The target was an MBL fold metallo-hydrolase from Selenomonas.

Target sequence: MLYLIETHGPITTNTYLYGDDATQHAFLIDPGFEPERILAAIREKGITVERILLTHGHFDHIGAALAVSDALGALPICMWEKGRKYAESPNWNLSANFFPPAGFTLPAARMTYLPDGACLALAAAPACRLHLTATPGHTEDGCSYVSEAAARRTDGDRLAFVGDTIFRASYGATHFPGGDEPTLMQSIKTRLLTLPKDTLLLSGHSEPTTVGEERTRAWYR

Starting binder sequence: MKTTLTEKQKARQRKHLDIFLKWLKKRDKTKEEKLELFGIFVAIQGAASAYYDVAMEEKEKLDEVLN

Here is the predicted structure of the unmutated complex.
Amino acid sequence: MLYLIETHGPITTNTYLYGDDATQHAFLIDPGFEPERILAAIREKGITVERILLTHGHFDHIGAALAVSDALGALPICMWEKGRKYAESPNWNLSANFFPPAGFTLPAARMTYLPDGACLALAAAPACRLHLTATPGHTEDGCSYVSEAAARRTDGDRLAFVGDTIFRASYGATHFPGGDEPTLMQSIKTRLLTLPKDTLLLSGHSEPTTVGEERTRAWYR
Amino acid sequence: MKTTLTEKQKARQRKHLDIFLKWLKKRDKTKEEKLELFGIFVAIQGAASAYYDVAMEEKEKLDEVLN
Repeated sequence: MLYLIETHGPITTNTYLYGDDATQHAFLIDPGFEPERILAAIREKGITVERILLTHGHFDHIGAALAVSDALGALPICMWEKGRKYAESPNWNLSANFFPPAGFTLPAARMTYLPDGACLALAAAPACRLHLTATPGHTEDGCSYVSEAAARRTDGDRLAFVGDTIFRASYGATHFPGGDEPTLMQSIKTRLLTLPKDTLLLSGHSEPTTVGEERTRAWYR
Repeated sequence: MKTTLTEKQKARQRKHLDIFLKWLKKRDKTKEEKLELFGIFVAIQGAASAYYDVAMEEKEKLDEVLN
């Protein structure tokens, strides 16, 4: 299954549920805001969330992560290992700008930091896997979660959760602390646009697009 | 080549802007501080030139919140 929840704070963020139809077990990706709406959707759909996955540590992708984790029995919150700096600093994650006086952070005890190339499988459905793929440049910690079928070039759900790396007809801003446009272009060209052309790209802030569609953009040449 | 937004896409962006402006109006911040937050919002929500155009079309709503 795949569900999109537009979660609203000061920023509106695409929050995703992705998982296995037979077991109804899933990953929750980028719980940005509105933890009560996320929890209501999980309950109403009969979904069991096994892990929370973060594409990067900006406040609008992590803002509901702790509340949802707590409500679901202290679920692990996973991200690329470069994300520690963002998770632990309100200035790096930009929450200090939006939520004074202190912003917010994620507690280290709830975090699972993973290397580039880590494979995340649903325990209830081990064939349902996401591959953590480093795609820095919007931030230092930007990563994408690539489906088994996209990563292995097999039949099935070919998709990637790309956060703010690439959008439909656009790409992530690079002027925030830790951003770098040459790094972002390298990430997009070598890690995402090399996936099968029918791979669905599911971003933090745009409509869905495909690898095939985005390959045609002049700015990636 | 500049991407042209459909009316559905513009409506989605106007909805996101309205939510942000409602939140911003409730902040006890200076005009300068509100402009800084608006800049961050535009960069996050409208990272491409296409999204910037919608933000500029809605400038009157922003001016109401600033003043």

All structures and binding effects described here were computed, not measured.

The mutation p.Arg12Tyr, in the binder's first helix, was predicted to underperform the starting design. Arginine had formed salt bridges with target Glu6 and Glu207. Tyrosine lay against target His205, Ser206 and Glu207 and hydrogen-bonded to the Ser206 backbone, while binder Lys15 paired with Glu6. A neutral ring probably suited this acidic patch less well, and the mutation was dropped.

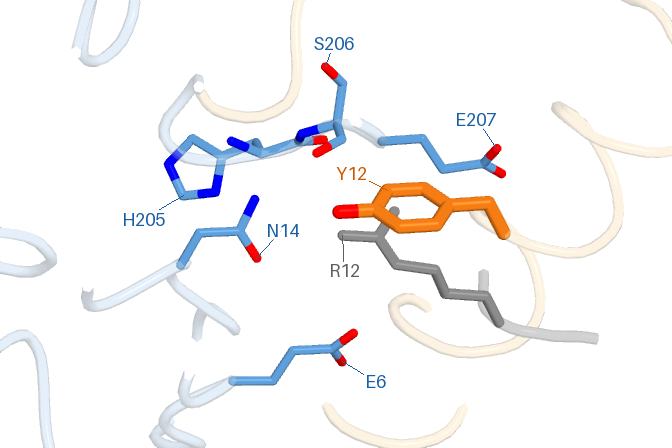
The p.Arg12Tyr site, with the old side chain gray, the new one orange, and target residues including Glu6 and Glu207 blue. Each close-up shows one of several predicted models, with close polar atoms joined by dashes; the text goes by what most predictions agree on, which may be fewer bonds.

Against the target, the p.Lys29Tyr variant was predicted to perform on par with the starting design. In the loop between the binder's helices, lysine had only grazed the target. Tyrosine rested on target Pro100 and hydrogen-bonded to the Phe98 backbone, but these additions brought no evident benefit, and the starting design stayed.

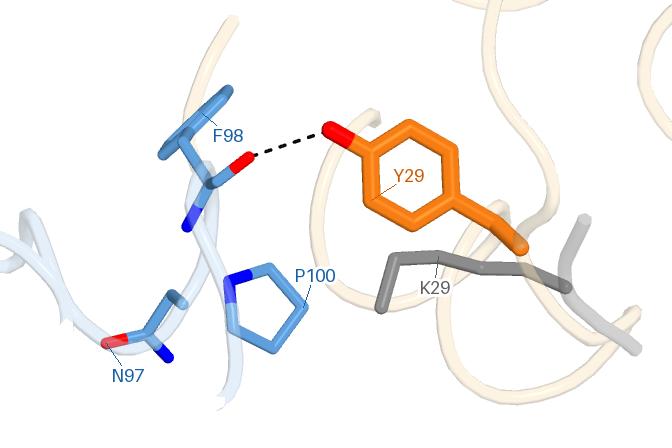
The p.Lys29Tyr site with target Asn97, Phe98 and Pro100.

Together, p.Phe20Leu and p.Trp23Met were expected to make a far looser binder. Both original rings, on the first helix, had touched target Pro10, and tryptophan also met Phe98. The variant could not be placed reliably on the target and was discarded. Lost aromatic surface is a plausible cause, though neither mutation was tested alone.

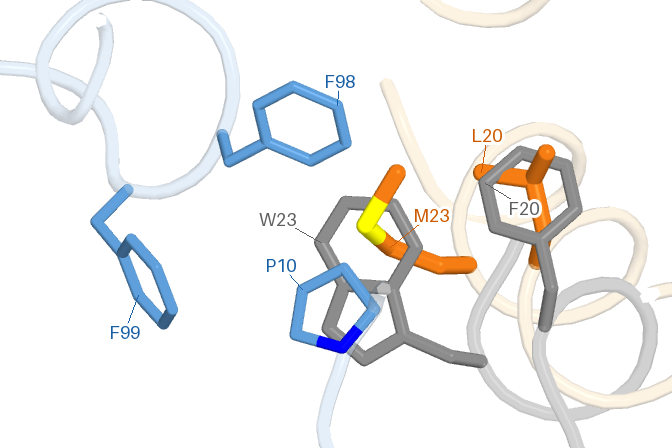
The p.Phe20Leu and p.Trp23Met sites with target Pro10, Phe98 and Phe99.

For p.Thr3Val, p.His16Leu and p.Trp23Tyr, the computed effect on binding was strongly unfavorable. Valine, near the binder's amino terminus, only brushed target Ala169. Leucine kept histidine's contact with target Thr12 but could not reproduce its hydrogen bond to Glu6. Tyrosine still covered target Pro10 and Phe98, although binder Phe20 lost Pro10. The damage could not be assigned to one mutation, and none was kept.

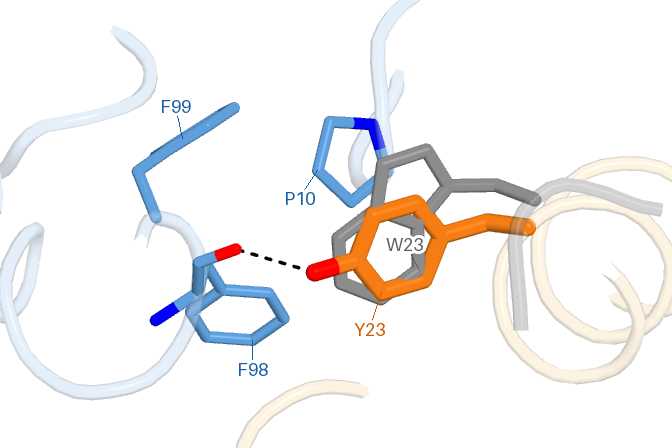
The p.Trp23Tyr site with target Pro10, Phe98 and Phe99.

The set p.Gln13Phe, p.Lys29Phe and p.Ala47Ile was predicted to outperform the starting design and became the best design so far. Binder Phe29 settled on target Pro100. Ile47, in the loop after the second helix, lay against target Ser170 and hydrogen-bonded to it through its own backbone. Binder position 13 had no lasting target contact before or after. Better loop packing may explain the gain, but the contributions were not separated.

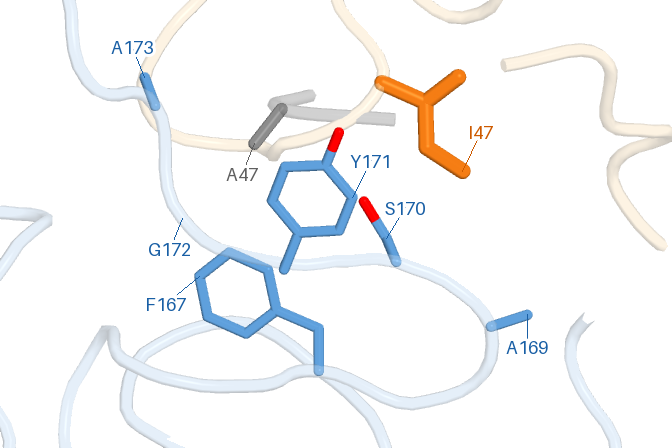
The p.Ala47Ile site with target residues including Ala169, Ser170 and Tyr171.

The variant carrying p.Arg12Phe and p.Ile47Ala was predicted to perform worse than the best design so far and was set aside. Arginine's salt bridge to target Glu6 and hydrogen bond to Asn14 gave way to glancing contacts. Alanine kept the backbone bond to target Ser170 but lost the packing. Either change could have contributed.

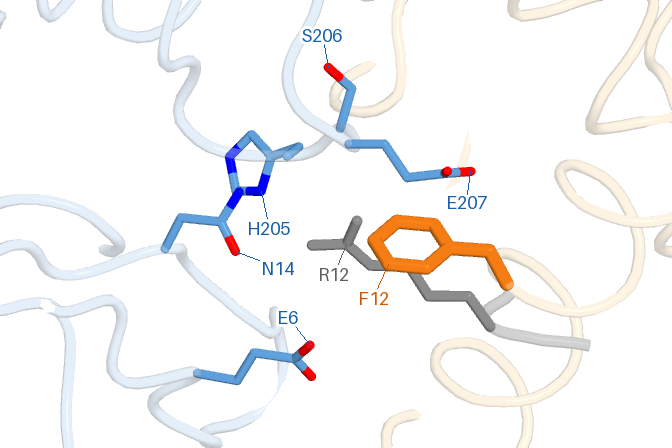
The p.Arg12Phe site with target residues including Glu6, Asn14 and Ser206.

Combining p.Arg12His, p.Arg27Glu and p.Leu37Phe gave a much looser binder in the prediction, with no dependable bound arrangement. Binder Arg12 had paired with target Glu6, loop residue Arg27 had skimmed target Phe98 and Phe99, and Leu37, on the second helix, had rested on target Asn97 and Phe98. Altered charge or added bulk might have been responsible, and all three mutations were rejected.

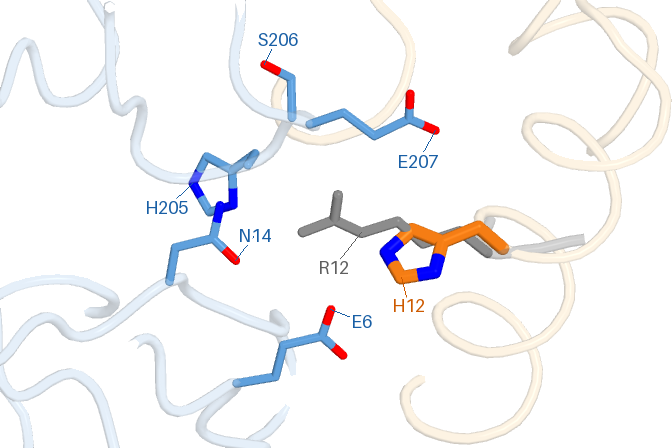
The p.Arg12His site with target residues including Glu6, Asn14 and His205.

The modelled effect of p.Lys8Asn was neutral for binding. Both side chains at this first-helix position only grazed target Glu207, so there was apparently little to lose. Lysine was retained.

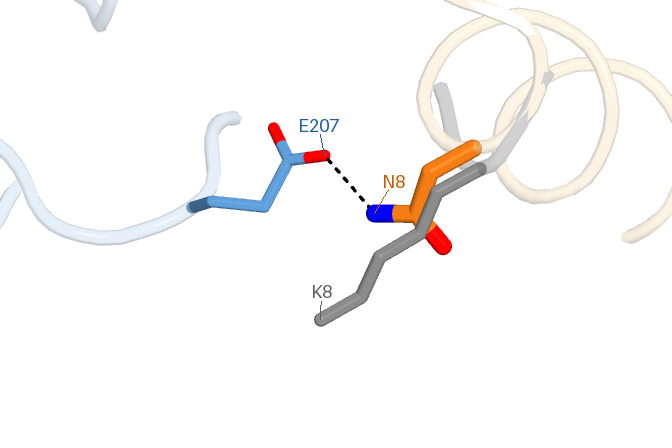
The p.Lys8Asn site with target Glu207.

The pair p.Trp23Val and p.Ala43Leu was predicted to fall far short of the best design so far and was dropped. Tryptophan had spanned target Pro10, Phe98 and Phe99, while alanine, on the second helix, sat just within reach of target His175 and Phe176. Valine may have been too small or leucine too large, but no trustworthy complex emerged to distinguish these explanations.

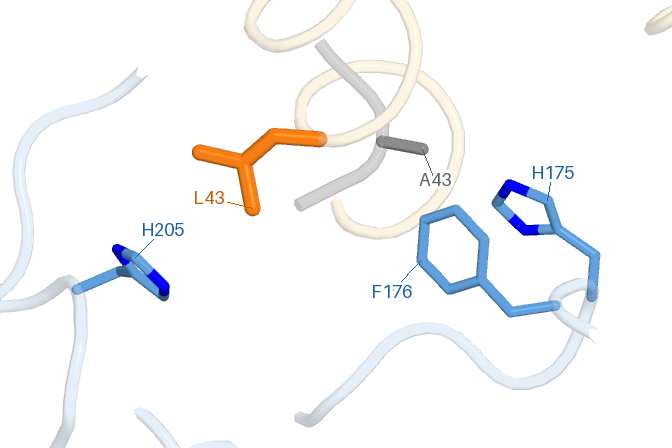
The p.Ala43Leu site with target His175, Phe176 and His205.

The p.Met1Gln variant performed about as well as the best design so far in the calculations and was not adopted. At the binder's amino terminus, glutamine preserved methionine's contact with target Trp219 but not that with Tyr171, suggesting that the latter contributed little.

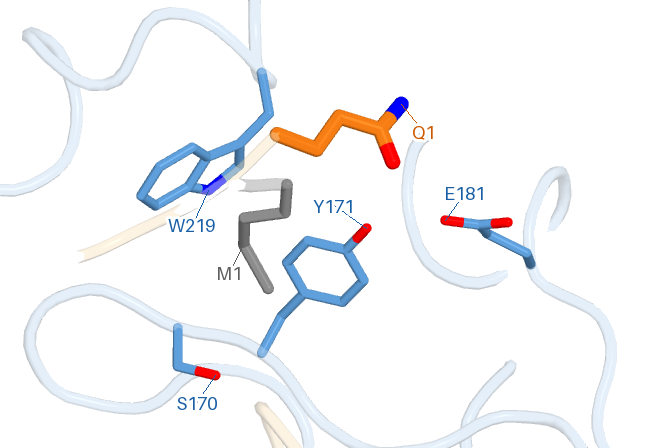
The p.Met1Gln site with target residues including Tyr171 and Trp219.

The mutation p.Phe20Tyr was expected to loosen binding, and phenylalanine stayed. Both rings lay on target Pro10, so the contacts did not explain the result. One possibility is the cost of placing a hydroxyl in nonpolar surroundings without a hydrogen-bond partner.

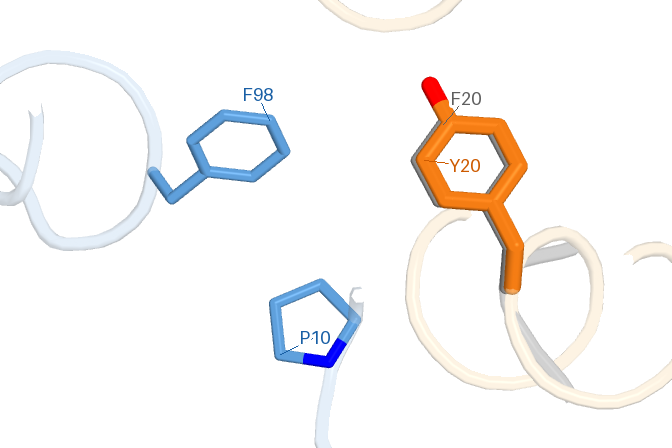
The p.Phe20Tyr site with target Pro10 and Phe98.

For p.Lys2Ile with p.Arg12Pro, the predicted effect was unfavorable, and neither was kept. Isoleucine gave up only a faint contact with target Trp219. Proline lost all of arginine's interactions, and binder His16 also lost its hydrogen bond to target Glu6. Lacking a backbone amide hydrogen, proline may additionally have disturbed the first helix.

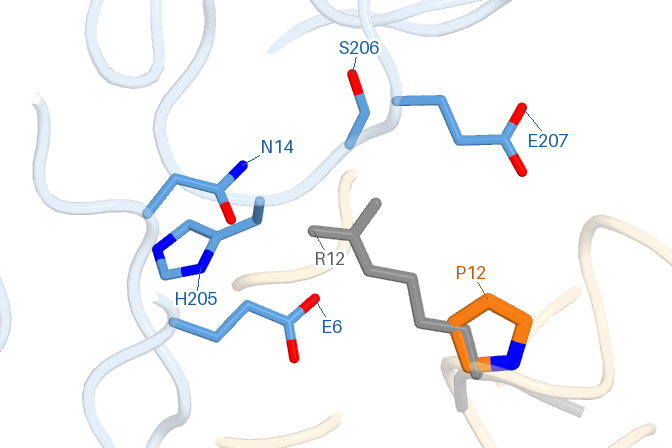
The p.Arg12Pro site with target residues including Glu6, Asn14 and Ser206.

The pair p.Ile44Ser and p.Ile47Ala was predicted to outperform the best design so far and replaced it. On the second helix, serine kept isoleucine's contact with target Ile11 but gave up Phe176 and His205, while binder Ala43 gained Phe176. Binder Ala47 retained its backbone bond to target Ser170 and added packing and a backbone-to-backbone hydrogen bond with Tyr171. Smaller side chains may have let the backbones fit together more closely. Alanine had not made these Tyr171 contacts alongside Ile44, which suggests that the mutations cooperated.

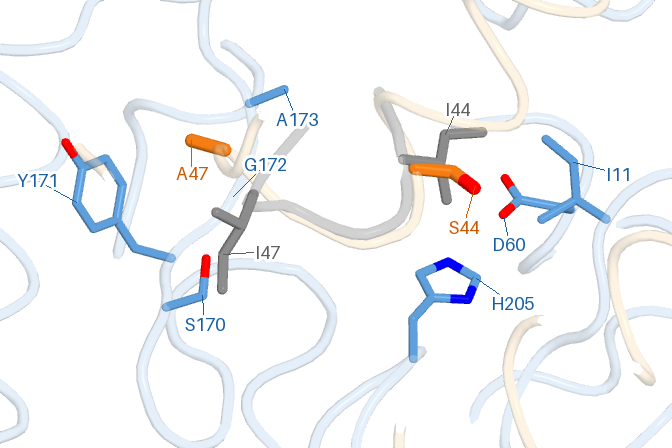
The p.Ile44Ser and p.Ile47Ala sites with target residues including Ile11, Ser170 and Tyr171.

The variant with p.Thr3Ile, p.Arg12Phe and p.Arg27Asn was computed to perform worse than the best design so far and was discarded. Isoleucine traded a hydrogen bond to the target Ala169 backbone for contacts with Ser170 and Trp219, and asparagine lost a marginal contact with target Phe99. Phenylalanine again forfeited arginine's bonds to target Glu6 and Asn14, a likely cause, though not an isolated one.

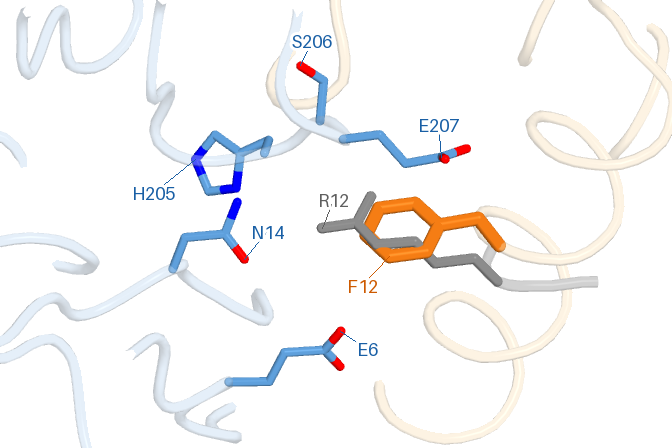
The p.Arg12Phe site with target residues including Glu6, Asn14 and Glu207.

The mutation p.Ala48Asn was expected to make a tighter binder than the best design so far and was carried forward. This loop position went from scarcely touching target Ser170 to hydrogen-bonding with it. Because the bond came from the binder's backbone, asparagine may have acted by favoring a suitable loop shape.

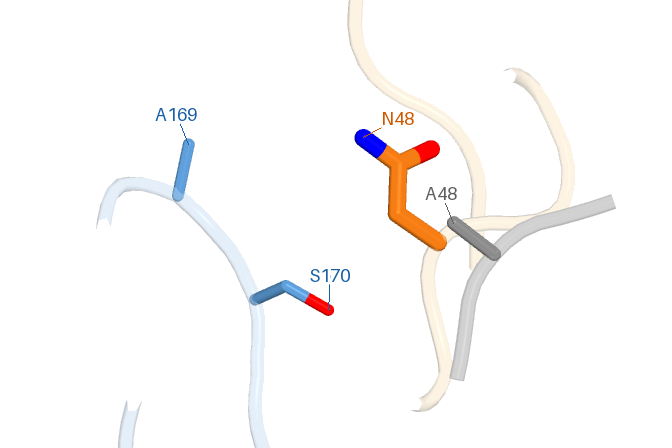
The p.Ala48Asn site with target Ala169 and Ser170.

For p.Trp23Phe, the computed effect on binding was neutral, and tryptophan remained. Phenylalanine reached the same target residues, Pro10, Phe98 and Phe99, so a single nonpolar ring apparently sufficed.

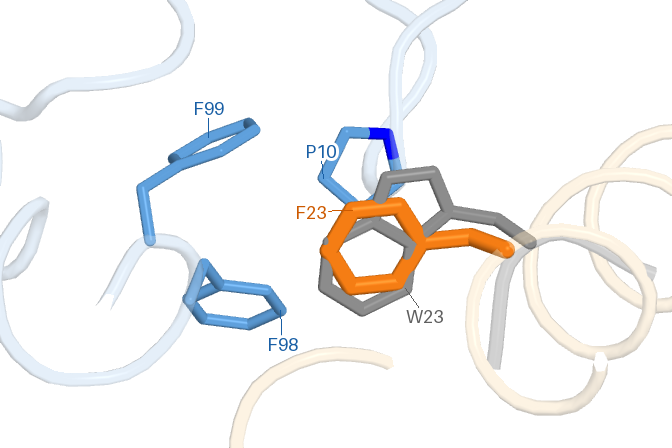
The p.Trp23Phe site with target Pro10, Phe98 and Phe99.

The best design overall carried p.Gln13Phe, p.Lys29Phe, p.Ile44Ser and p.Ala48Asn, with position 47 back at alanine. It was predicted to bind far better than the starting design, through a confidently modelled interface.

Final binder sequence: MKTTLTEKQKARFRKHLDIFLKWLKKRDFTKEEKLELFGIFVASQGANSAYYDVAMEEKEKLDEVLN

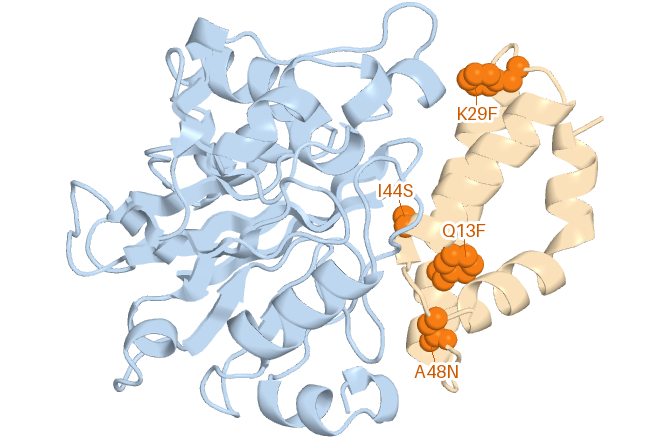
The final complex, with the target pale blue, the binder pale orange, and side chains that differ from the start as orange spheres.

On the binder's first helix, the predictions favored Arg12 and His16 as polar partners for target Glu6, followed by Phe20 on target Pro10 and tryptophan or phenylalanine at position 23 across Pro10, Phe98 and Phe99. On the second helix, the best design retained nonpolar Leu37 and Ile40 against target Phe98 and small Ala43 against target Phe176. Binder Ser44 with Ala47, and then Asn48, were favored, with the loop backbone bonding to target Ser170 and Tyr171. Binder Phe13 and Phe29 were supported only as part of a group, and positions 1, 8 and 29 tolerated the single changes tried. The predictions argued against replacing Arg12 or adding a hydroxyl to Phe20 and, from combined mutations only, against removing the aromatic ring at position 23.